# Nanobody variants against a Desulfovibrio Rrf2 family protein

The target is an Rrf2 family protein from Desulfovibrio.

Target sequence: MKLSAKTRYAARILFYMAKHVMNEPISSNLLAAKTGISSQFIEQILRQLRLAGITGSVRGAKGGHILLRKPEELTFGCIVKLMEGGIELAGCLENPRNCSRFGDCAVRKAWESLQGTLDGALESITMEDLLRDKELFSAL

Starting nanobody, numbered sequentially rather than by an antibody scheme: QLQLVESGGGLVQAGGSLRLSCTASGSSLAMGWFRQGPGKEREFVAVIRSSSDLTYYVDSVKGRFTISRDNAKNTLYLQMNSLKSEDTAVYYCAAIGEGDGEFAYWGKGTRVTVSS

Here is the predicted structure of the unmutated complex.
């Protein structure tokens, strides 16, 4: 199970913007240079972020992209939901009929429990957390 | 559909202050100020998110200008202190509506002239 490249790149873009939240608008070219994402790909991701109301855009020579959410509002859960539609561990399981002996499958219940833990973890980590403790989250 | 009306422009001596106001006819995701000086392109000045105090400023106005809003009145403000001749421009109020994330709504502008 892998997060898409789009999702990983969106996290990089939002982290860079969170570091500069009180600065001028950031151009697509500067974002591409600082994140290492191709110009074509970055434009697609920025459009998705803009349409979701996570970022806004400013036209003109000194224009660019601005963050419309505080770093503490930007969870990995919201990024994964926007870019992937979420992650469902239960959708990867074997046929439900194999799990039905007591009205429930113990394996399905285990996956549902793990799904809850995953969702909790994704919602618990924000861009603000990354800003405050780069050593702990440097491998992200 | 969103209407924006600026006020508060005028003539002021360098070092002086002005406060611009912008009344909006409805809600927005963010509001901001732009300006266009003589012979120049319109440039970003400041923006504020409607639901919080998240703000951005162009470097040339940091420490001198303050953007704020009164959500109960749907009114945006720009307090401009320590004005310089370079601040002479028509100042425009602009807003991001829901659904696009671009500044699509614009006022007619209010003129600020800073004399030396």
């Amino acid at each position: 199970m892998k997060l898409s490249a789009k999702t990983r790149y969106a996290a990089r873009i939002l982290f860079y913007m969170a570091k500069h939240v009180m600065n001028e608008p950031i151009s697509s070219n500067l974002l591409a240079a600082k994140t290492g994402i191709s110009s074509q790909f970055i434009e697609q991701i920025l459009r998705q972020l803009r349409l979701a109301g996570i970022t806004g855009s400013v036209r003109g020579a000194k224009g660019g992209h601005i963050l419309l959410r505080k770093p503490e509002e930007l969870t990995f859960g919201c990024i994964v939901k926007l870019m992937e539609g979420g992650i469902e561990l239960a959708g990867c399981l074997e046929n439900p009929r194999n799990c039905s002996r007591f009205g429930d499958c113990a394996v399905r219940k285990a996956w549902e429990s793990l799904q809850g833990t995953l969702d909790g973890a994704l919602e618990s980590i924000t861009m603000e957390d990354l800003l405050r403790d780069k050593e702990l989250f440097s491998a992200l | 559909q969103l209407q924006l009306v600026e006020s508060g422009g005028g003539l002021v001596q360098a070092g002086g202050s002005l406060r611009l106001s912008c009344t909006a006819s409805g809600s927005s995701l963010a509001m901001g100020w732009f300006r266009q000086g003589p012979g120049k392109e319109r440039e970003f000045v400041a923006v504020i998110r409607s639901s919080s105090d998240l703000t951005y400023y162009v470097d040339s106005v940091k420490g001198r200008f303050t953007i704020s809003r009164d959500n109960a009145k749907n009114t945006l403000y720009l307090q401009m202190n320590s004005l310089k001749s370079e601040d002479t421009a028509v100042y425009y109020c602009a807003a991001i509506g829901e659904g696009d994330g671009e500044f699509a709504y614009w006022g007619k502008g209010t003129r600020v002239t800073v004399s030396s």

Every structure and every effect on binding described here is predicted by computation, not measured.

## G101E + F103Y

With G101E + F103Y, predicted affinity is far lower than for the starting design, which remains the baseline. Binder G101 originally forms a backbone hydrogen bond with target S57, and F103 rests against target V58. The mutant cannot be placed reliably, perhaps because the close backbone approach at 101 leaves no room for a side chain.

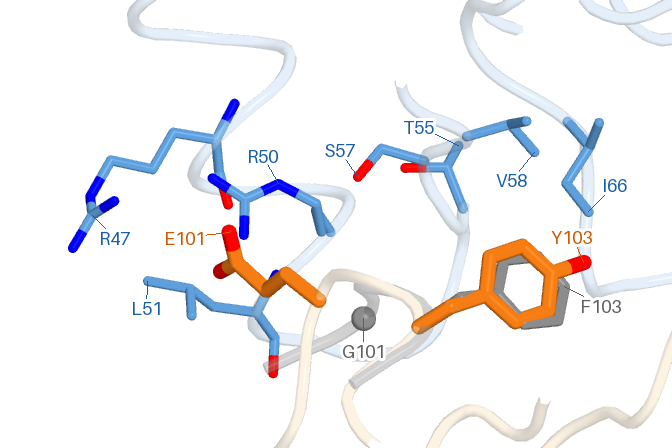
G101E + F103Y laid onto the baseline pose near target R50, S57 and V58, with old side chains gray, new ones orange and target residues blue. Dashes in these pictures mark polar contacts in a single prediction; the description keeps to bonds found in a majority of the models.

## E102L + F103N

E102L + F103N is a far poorer predicted binder, with no dependable pose. In the baseline, binder E102 forms salt bridges with target R50 and R59. Leucine removes that charge while asparagine removes the ring against target V58, and either loss could account for the result.

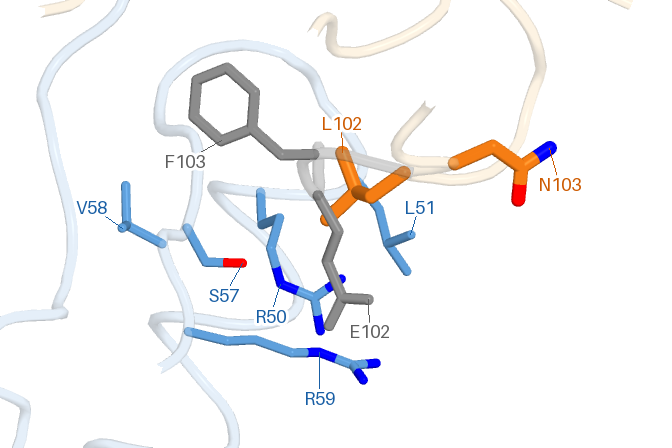
E102L + F103N laid onto the baseline pose near target R50, V58 and R59.

## A30R + R49Y

By the score, A30R + R49Y is far inferior. Binder A30 only grazes target L68, whereas R49 hydrogen-bonds to the L68 backbone, lies against target L68 and R69, and pairs with target E73. The mutant's placement is uncertain, though arginine and a rigid ring may crowd this patch.

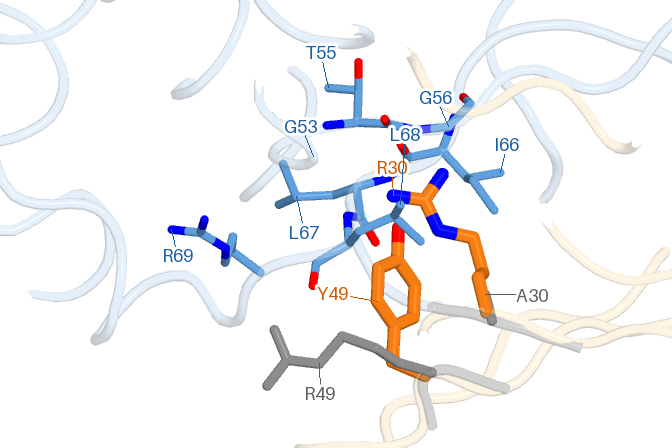
A30R + R49Y laid onto the baseline pose near target L67, L68 and R69.

## V47Y + D100E

Predicted affinity is much lower for V47Y + D100E, and no credible complex emerges. Binder V47 had touched target I66, and D100 had made a backbone hydrogen bond with target R50. Since glutamate keeps the charge, the bulky tyrosine seems the likelier cause, but the changes are not separated.

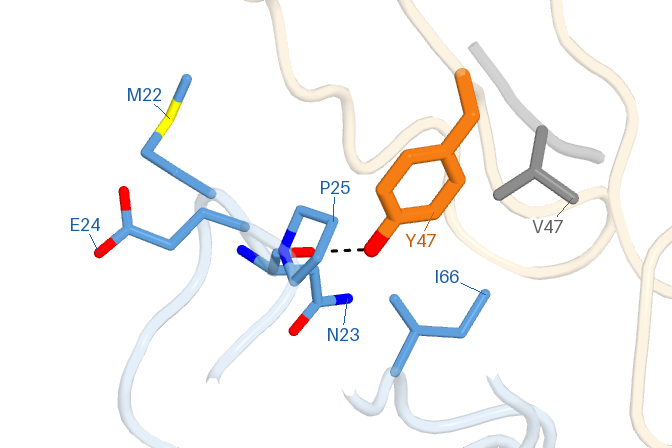
V47Y with target E24, P25 and I66.

## Y56H + G101S

Y56H + G101S makes a much poorer predicted binder whose pose is unresolved. Binder Y56 normally contacts target V21 and I66 and hydrogen-bonds to the backbone of target V21 and L67. Histidine may fall short of these partners, and even serine at 101 may disturb the bond to target S57.

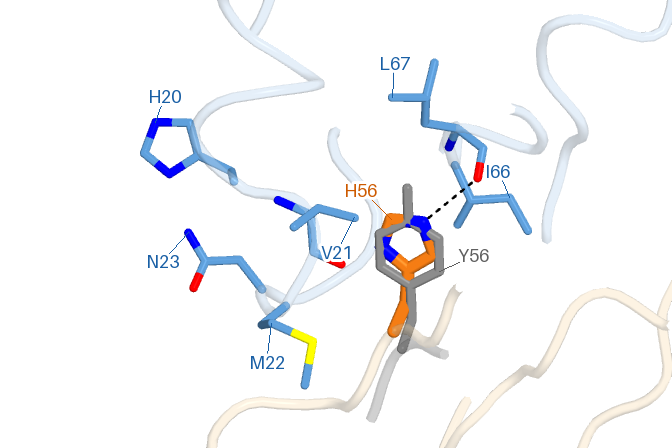
Y56H with target V21, I66 and L67.

## V47W + E102Y

The V47W + E102Y mutant is far inferior by the score and lacks a reliable pose. A large ring replaces the compact valine beside target I66, and a neutral one replaces the acid that pairs with target R50 and R59. Crowding and lost charge pairing are both plausible.

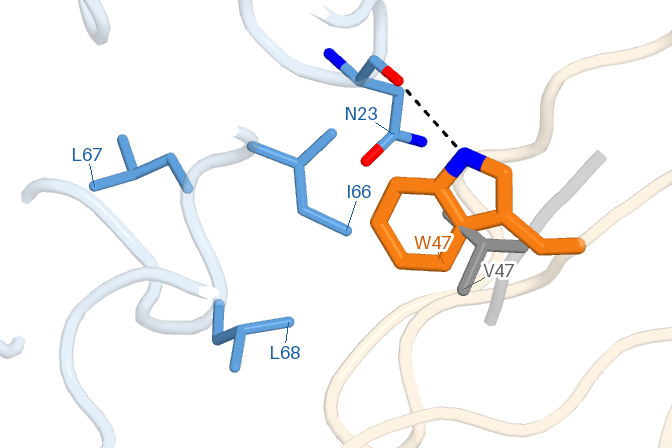
V47W with target N23, I66 and L67.

## G99N + G101Y

G99N + G101Y lowers predicted affinity sharply. In the baseline, binder G99 brushes target L51 and G101 bonds to the backbone of target S57. No trustworthy pose remains, possibly because replacing both glycines restricts the shapes this binder loop can adopt.

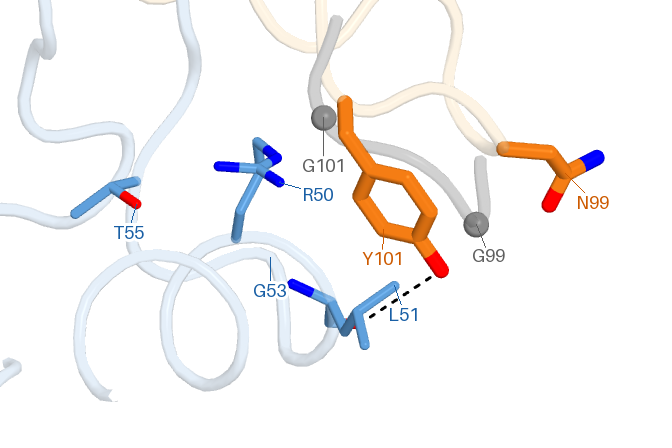
G99N + G101Y with target R50, L51 and G53.

## R49E + Y56W

R49E + Y56W is a better predicted binder and becomes the baseline. Binder E49 still touches target L68 but gives up arginine's hydrogen bond and salt bridge. W56 trades tyrosine's hydrogen bonds for broad contact with target M17, H20, V21, E24, I26, I66 and L67.

Elsewhere, binder T55 gains a backbone hydrogen bond with target M22, and binder K62 bonds to target N23, while E102 loses its salt bridge to target R50. The larger aromatic surface may outweigh the polar losses, although neither change is tested alone.

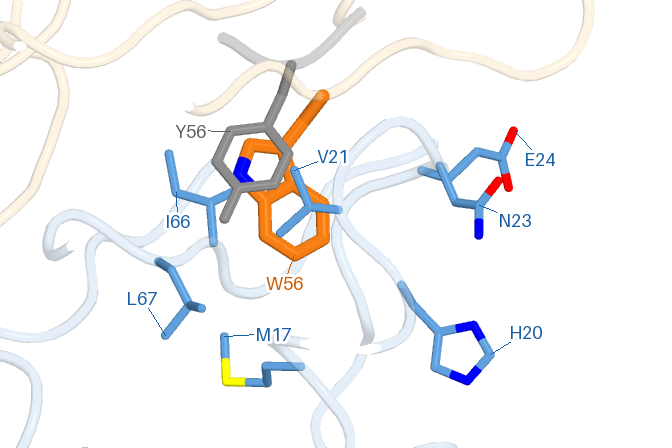
Y56W with target M17, H20, V21, I66 and L67.

## S51D + D100R

Against this baseline, S51D + D100R has lower predicted affinity. Binder position 51 nearly loses contact with target K70, and R100 only skims target R50 and L51, without the earlier backbone bond. The binder's contact from V47 to target I66 and its bonds to target M22 and N23 also disappear. Arginine may be unwelcome beside the positive target R50.

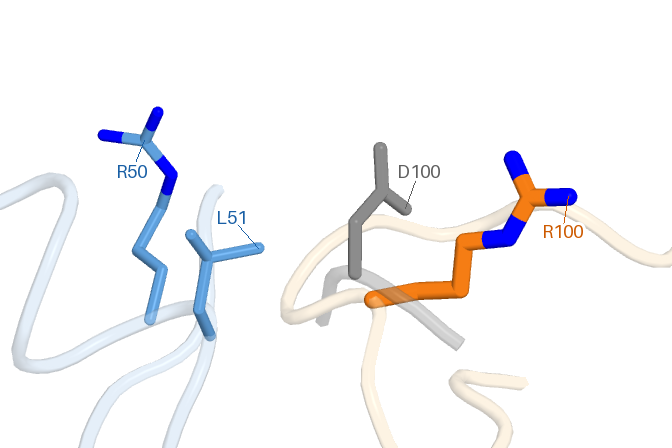
D100R with target R50 and L51.

## E49R + L54N + W56Q

E49R + L54N + W56Q proves far inferior by the score and cannot be docked with confidence. Binder L54 had rested on target V21 and L67, both also covered by W56. Because the starting design accommodates R49, the loss of hydrophobic surface at 54 and 56 is the more likely explanation.

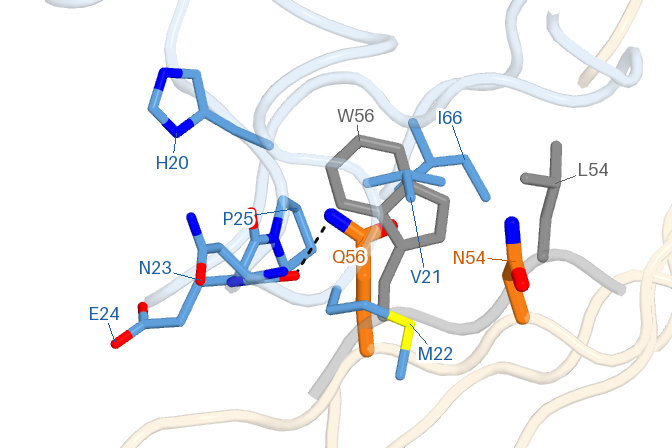
L54N + W56Q with target V21, E24 and I66.

## W56L + G101L

For W56L + G101L, predicted affinity is far lower and the pose is undetermined. Leucine keeps binder position 56 hydrophobic but lacks the flat face that spanned target V21 and I66. At 101, it may obstruct the approach to target S57.

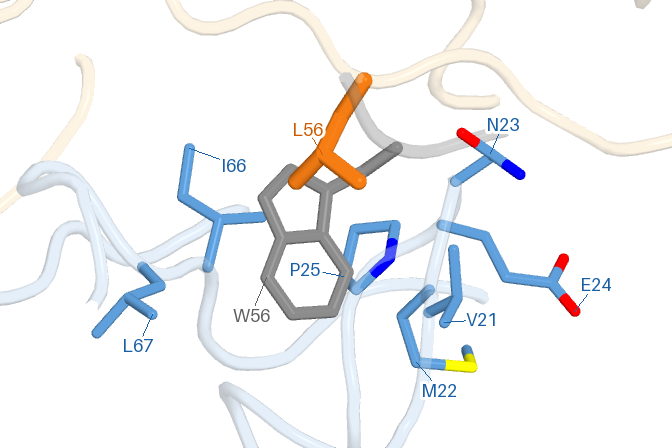
W56L with target V21, I66 and L67.

## G101Y + E102L

G101Y + E102L yields a far poorer predicted binder, again without a settled pose. The changes put at risk both the backbone bond to target S57 and the salt bridge to target R59. Each also appeared in an earlier poor mutant, but never alone.

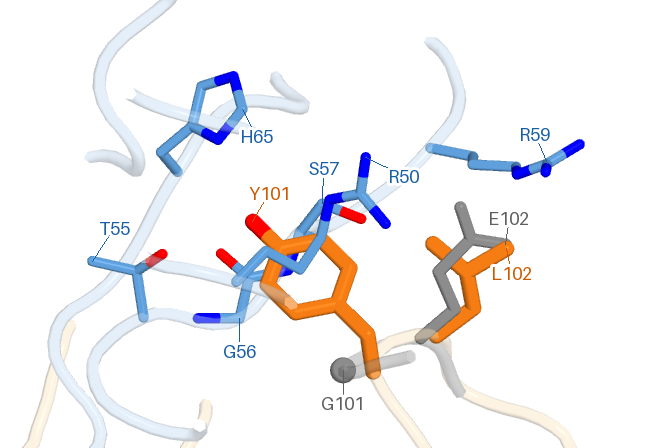
G101Y + E102L laid onto the baseline pose near target R50, S57 and R59.

## S52D + W56Y

Predicted affinity is higher with S52D + W56Y, and both changes join E49 in the baseline. Neither residue at binder position 52 holds a steady target contact. The restored Y56 covers less than tryptophan, touching target N23, E24 and I66, but hydrogen-bonds to the backbone of target L67.

Binder K62 and D100 gain salt bridges with target E24 and R50, respectively, and G99 gains a backbone bond with target G53. Binder L54 leaves target V21, and T55 and D59 lose backbone bonds to target M22 and E24. The benefit may come from this wider resettling of the interface.

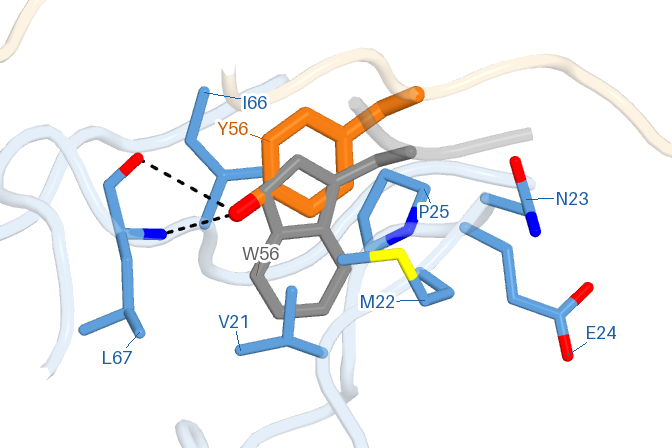
W56Y with target N23, E24, I66 and L67.

## G99M + E102D

By the score, G99M + E102D is greatly inferior. Binder M99 loses the backbone bond to target G53 and hardly reaches target L51. D102 still pairs with target R50 but not R59, suggesting that glutamate's length matters as well as its charge. Binder D100 also loses its salt bridge to R50, and new contacts from binder L29 to target G53 and from D100 to L51 apparently do not compensate.

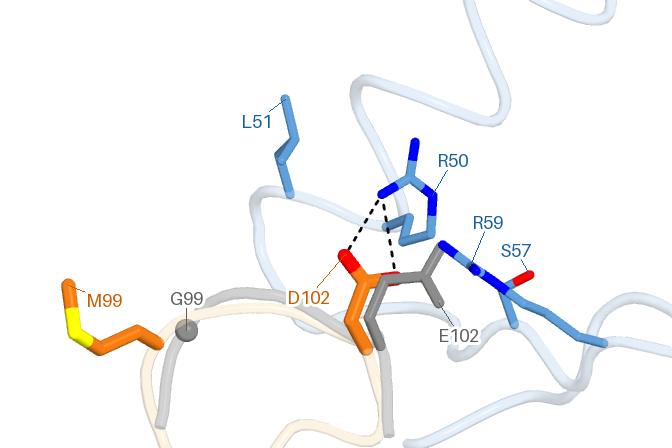
G99M + E102D with target R50, L51 and R59.

## E49R + L54I + G99S

E49R + L54I + G99S is superior by the score and is carried forward as the baseline. Where binder E49 had only glancing contacts, R49 hydrogen-bonds to the backbone of target L67 and lies against L68. I54 stays hydrophobic, touching target V21 in place of L67, and S99 keeps the backbone bond to target G53.

Binder D52 now meets target K70, and D100 meets target L51. Binder D53 loses its contact and salt bridge with K70 but also escapes the like charge of target E72. Arginine's reach may help, though no single change can be credited.

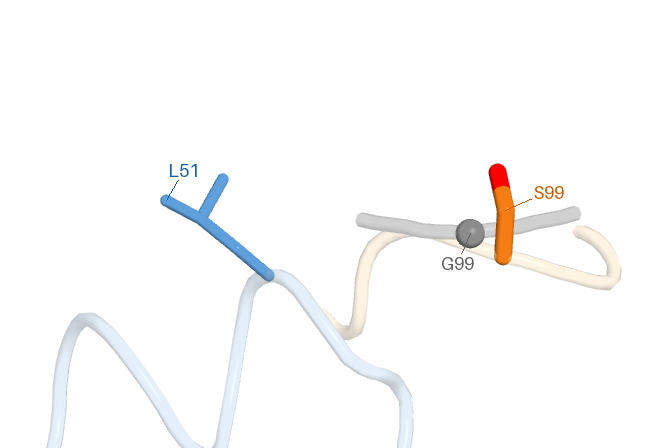
G99S with target L51.

## R49M + G101K + E102Y

With R49M + G101K + E102Y, predicted affinity is much lower and no convincing pose is found. Methionine cannot reproduce arginine's hydrogen bond to target L67. Lysine adds bulk and positive charge where binder G101 bonds to the backbone of target R50 and S57, while tyrosine removes the neighboring acid. Any of these could contribute.

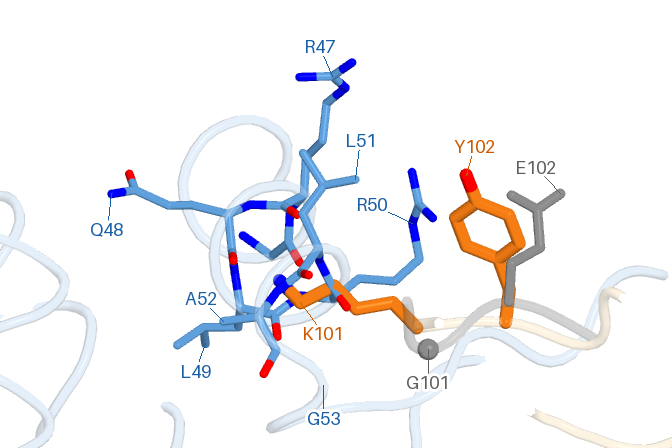
G101K + E102Y laid onto the baseline pose near target R47, R50 and L51.

## S51D + D100R

Applied to the current baseline, S51D + D100R is again a poorer predicted binder. Binder D51 keeps contact with target K70 but sits near the acidic target E73. R100 still touches target L51 but forfeits the salt bridge to R50, and binder E102 loses its pairing with target R59. Charge mismatch at either changed position is a reasonable inference.

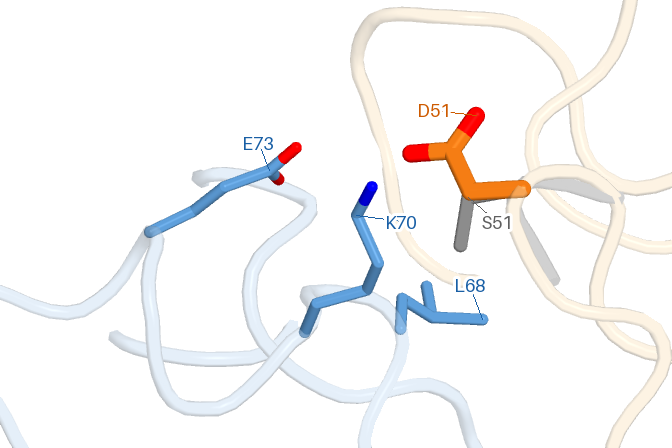
S51D with target L68, K70 and E73.

## V47P + T55D

V47P + T55D is far inferior by the score, with no reliable placement. Binder V47 only grazes target V58 and I66, and T55 scarcely meets target N23, so these contacts do not explain the loss. Proline may distort the nanobody's framework strand.

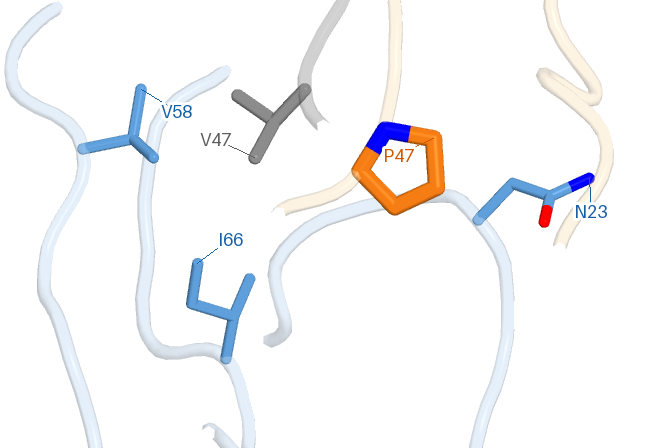
V47P with target N23, V58 and I66.

## S52D + L54I + G99S: the final design

The best design overall is the baseline reached with E49R + L54I + G99S. Since positions 49 and 56 have reverted, it differs from the start by S52D + L54I + G99S. Its predicted affinity is far higher than the start's, and its interface is modelled with moderate confidence.

Final sequence: QLQLVESGGGLVQAGGSLRLSCTASGSSLAMGWFRQGPGKEREFVAVIRSSDDITYYVDSVKGRFTISRDNAKNTLYLQMNSLKSEDTAVYYCAAIGESDGEFAYWGKGTRVTVSS

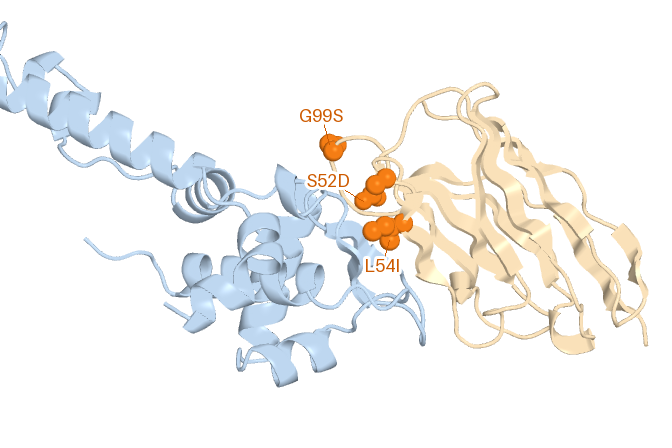
The whole final complex, with the target pale blue, the binder pale orange and side chains that differ from the start as orange spheres.

The predictions favor a binder loop that pairs its backbone with the target and offers acids to target R50 and R59. That means glycine or serine at 99, aspartate at 100, glycine at 101 and glutamate at 102. Around target V21 and I66, they favor tyrosine or tryptophan at binder position 56, leucine or isoleucine at 54, and a compact valine at 47. Position 49 accepts arginine or glutamate, with arginine reaching the target backbone. Binder F34 and F44, never varied, cover target V58, while S51 and D52 meet target K70.

The predictions disfavor any tested side chain at 101, a neutral or shortened residue at 102, large rings or proline at 47, smaller residues at 56, and S51D + D100R. Every mutant combines changes, so these preferences for individual positions remain inferences.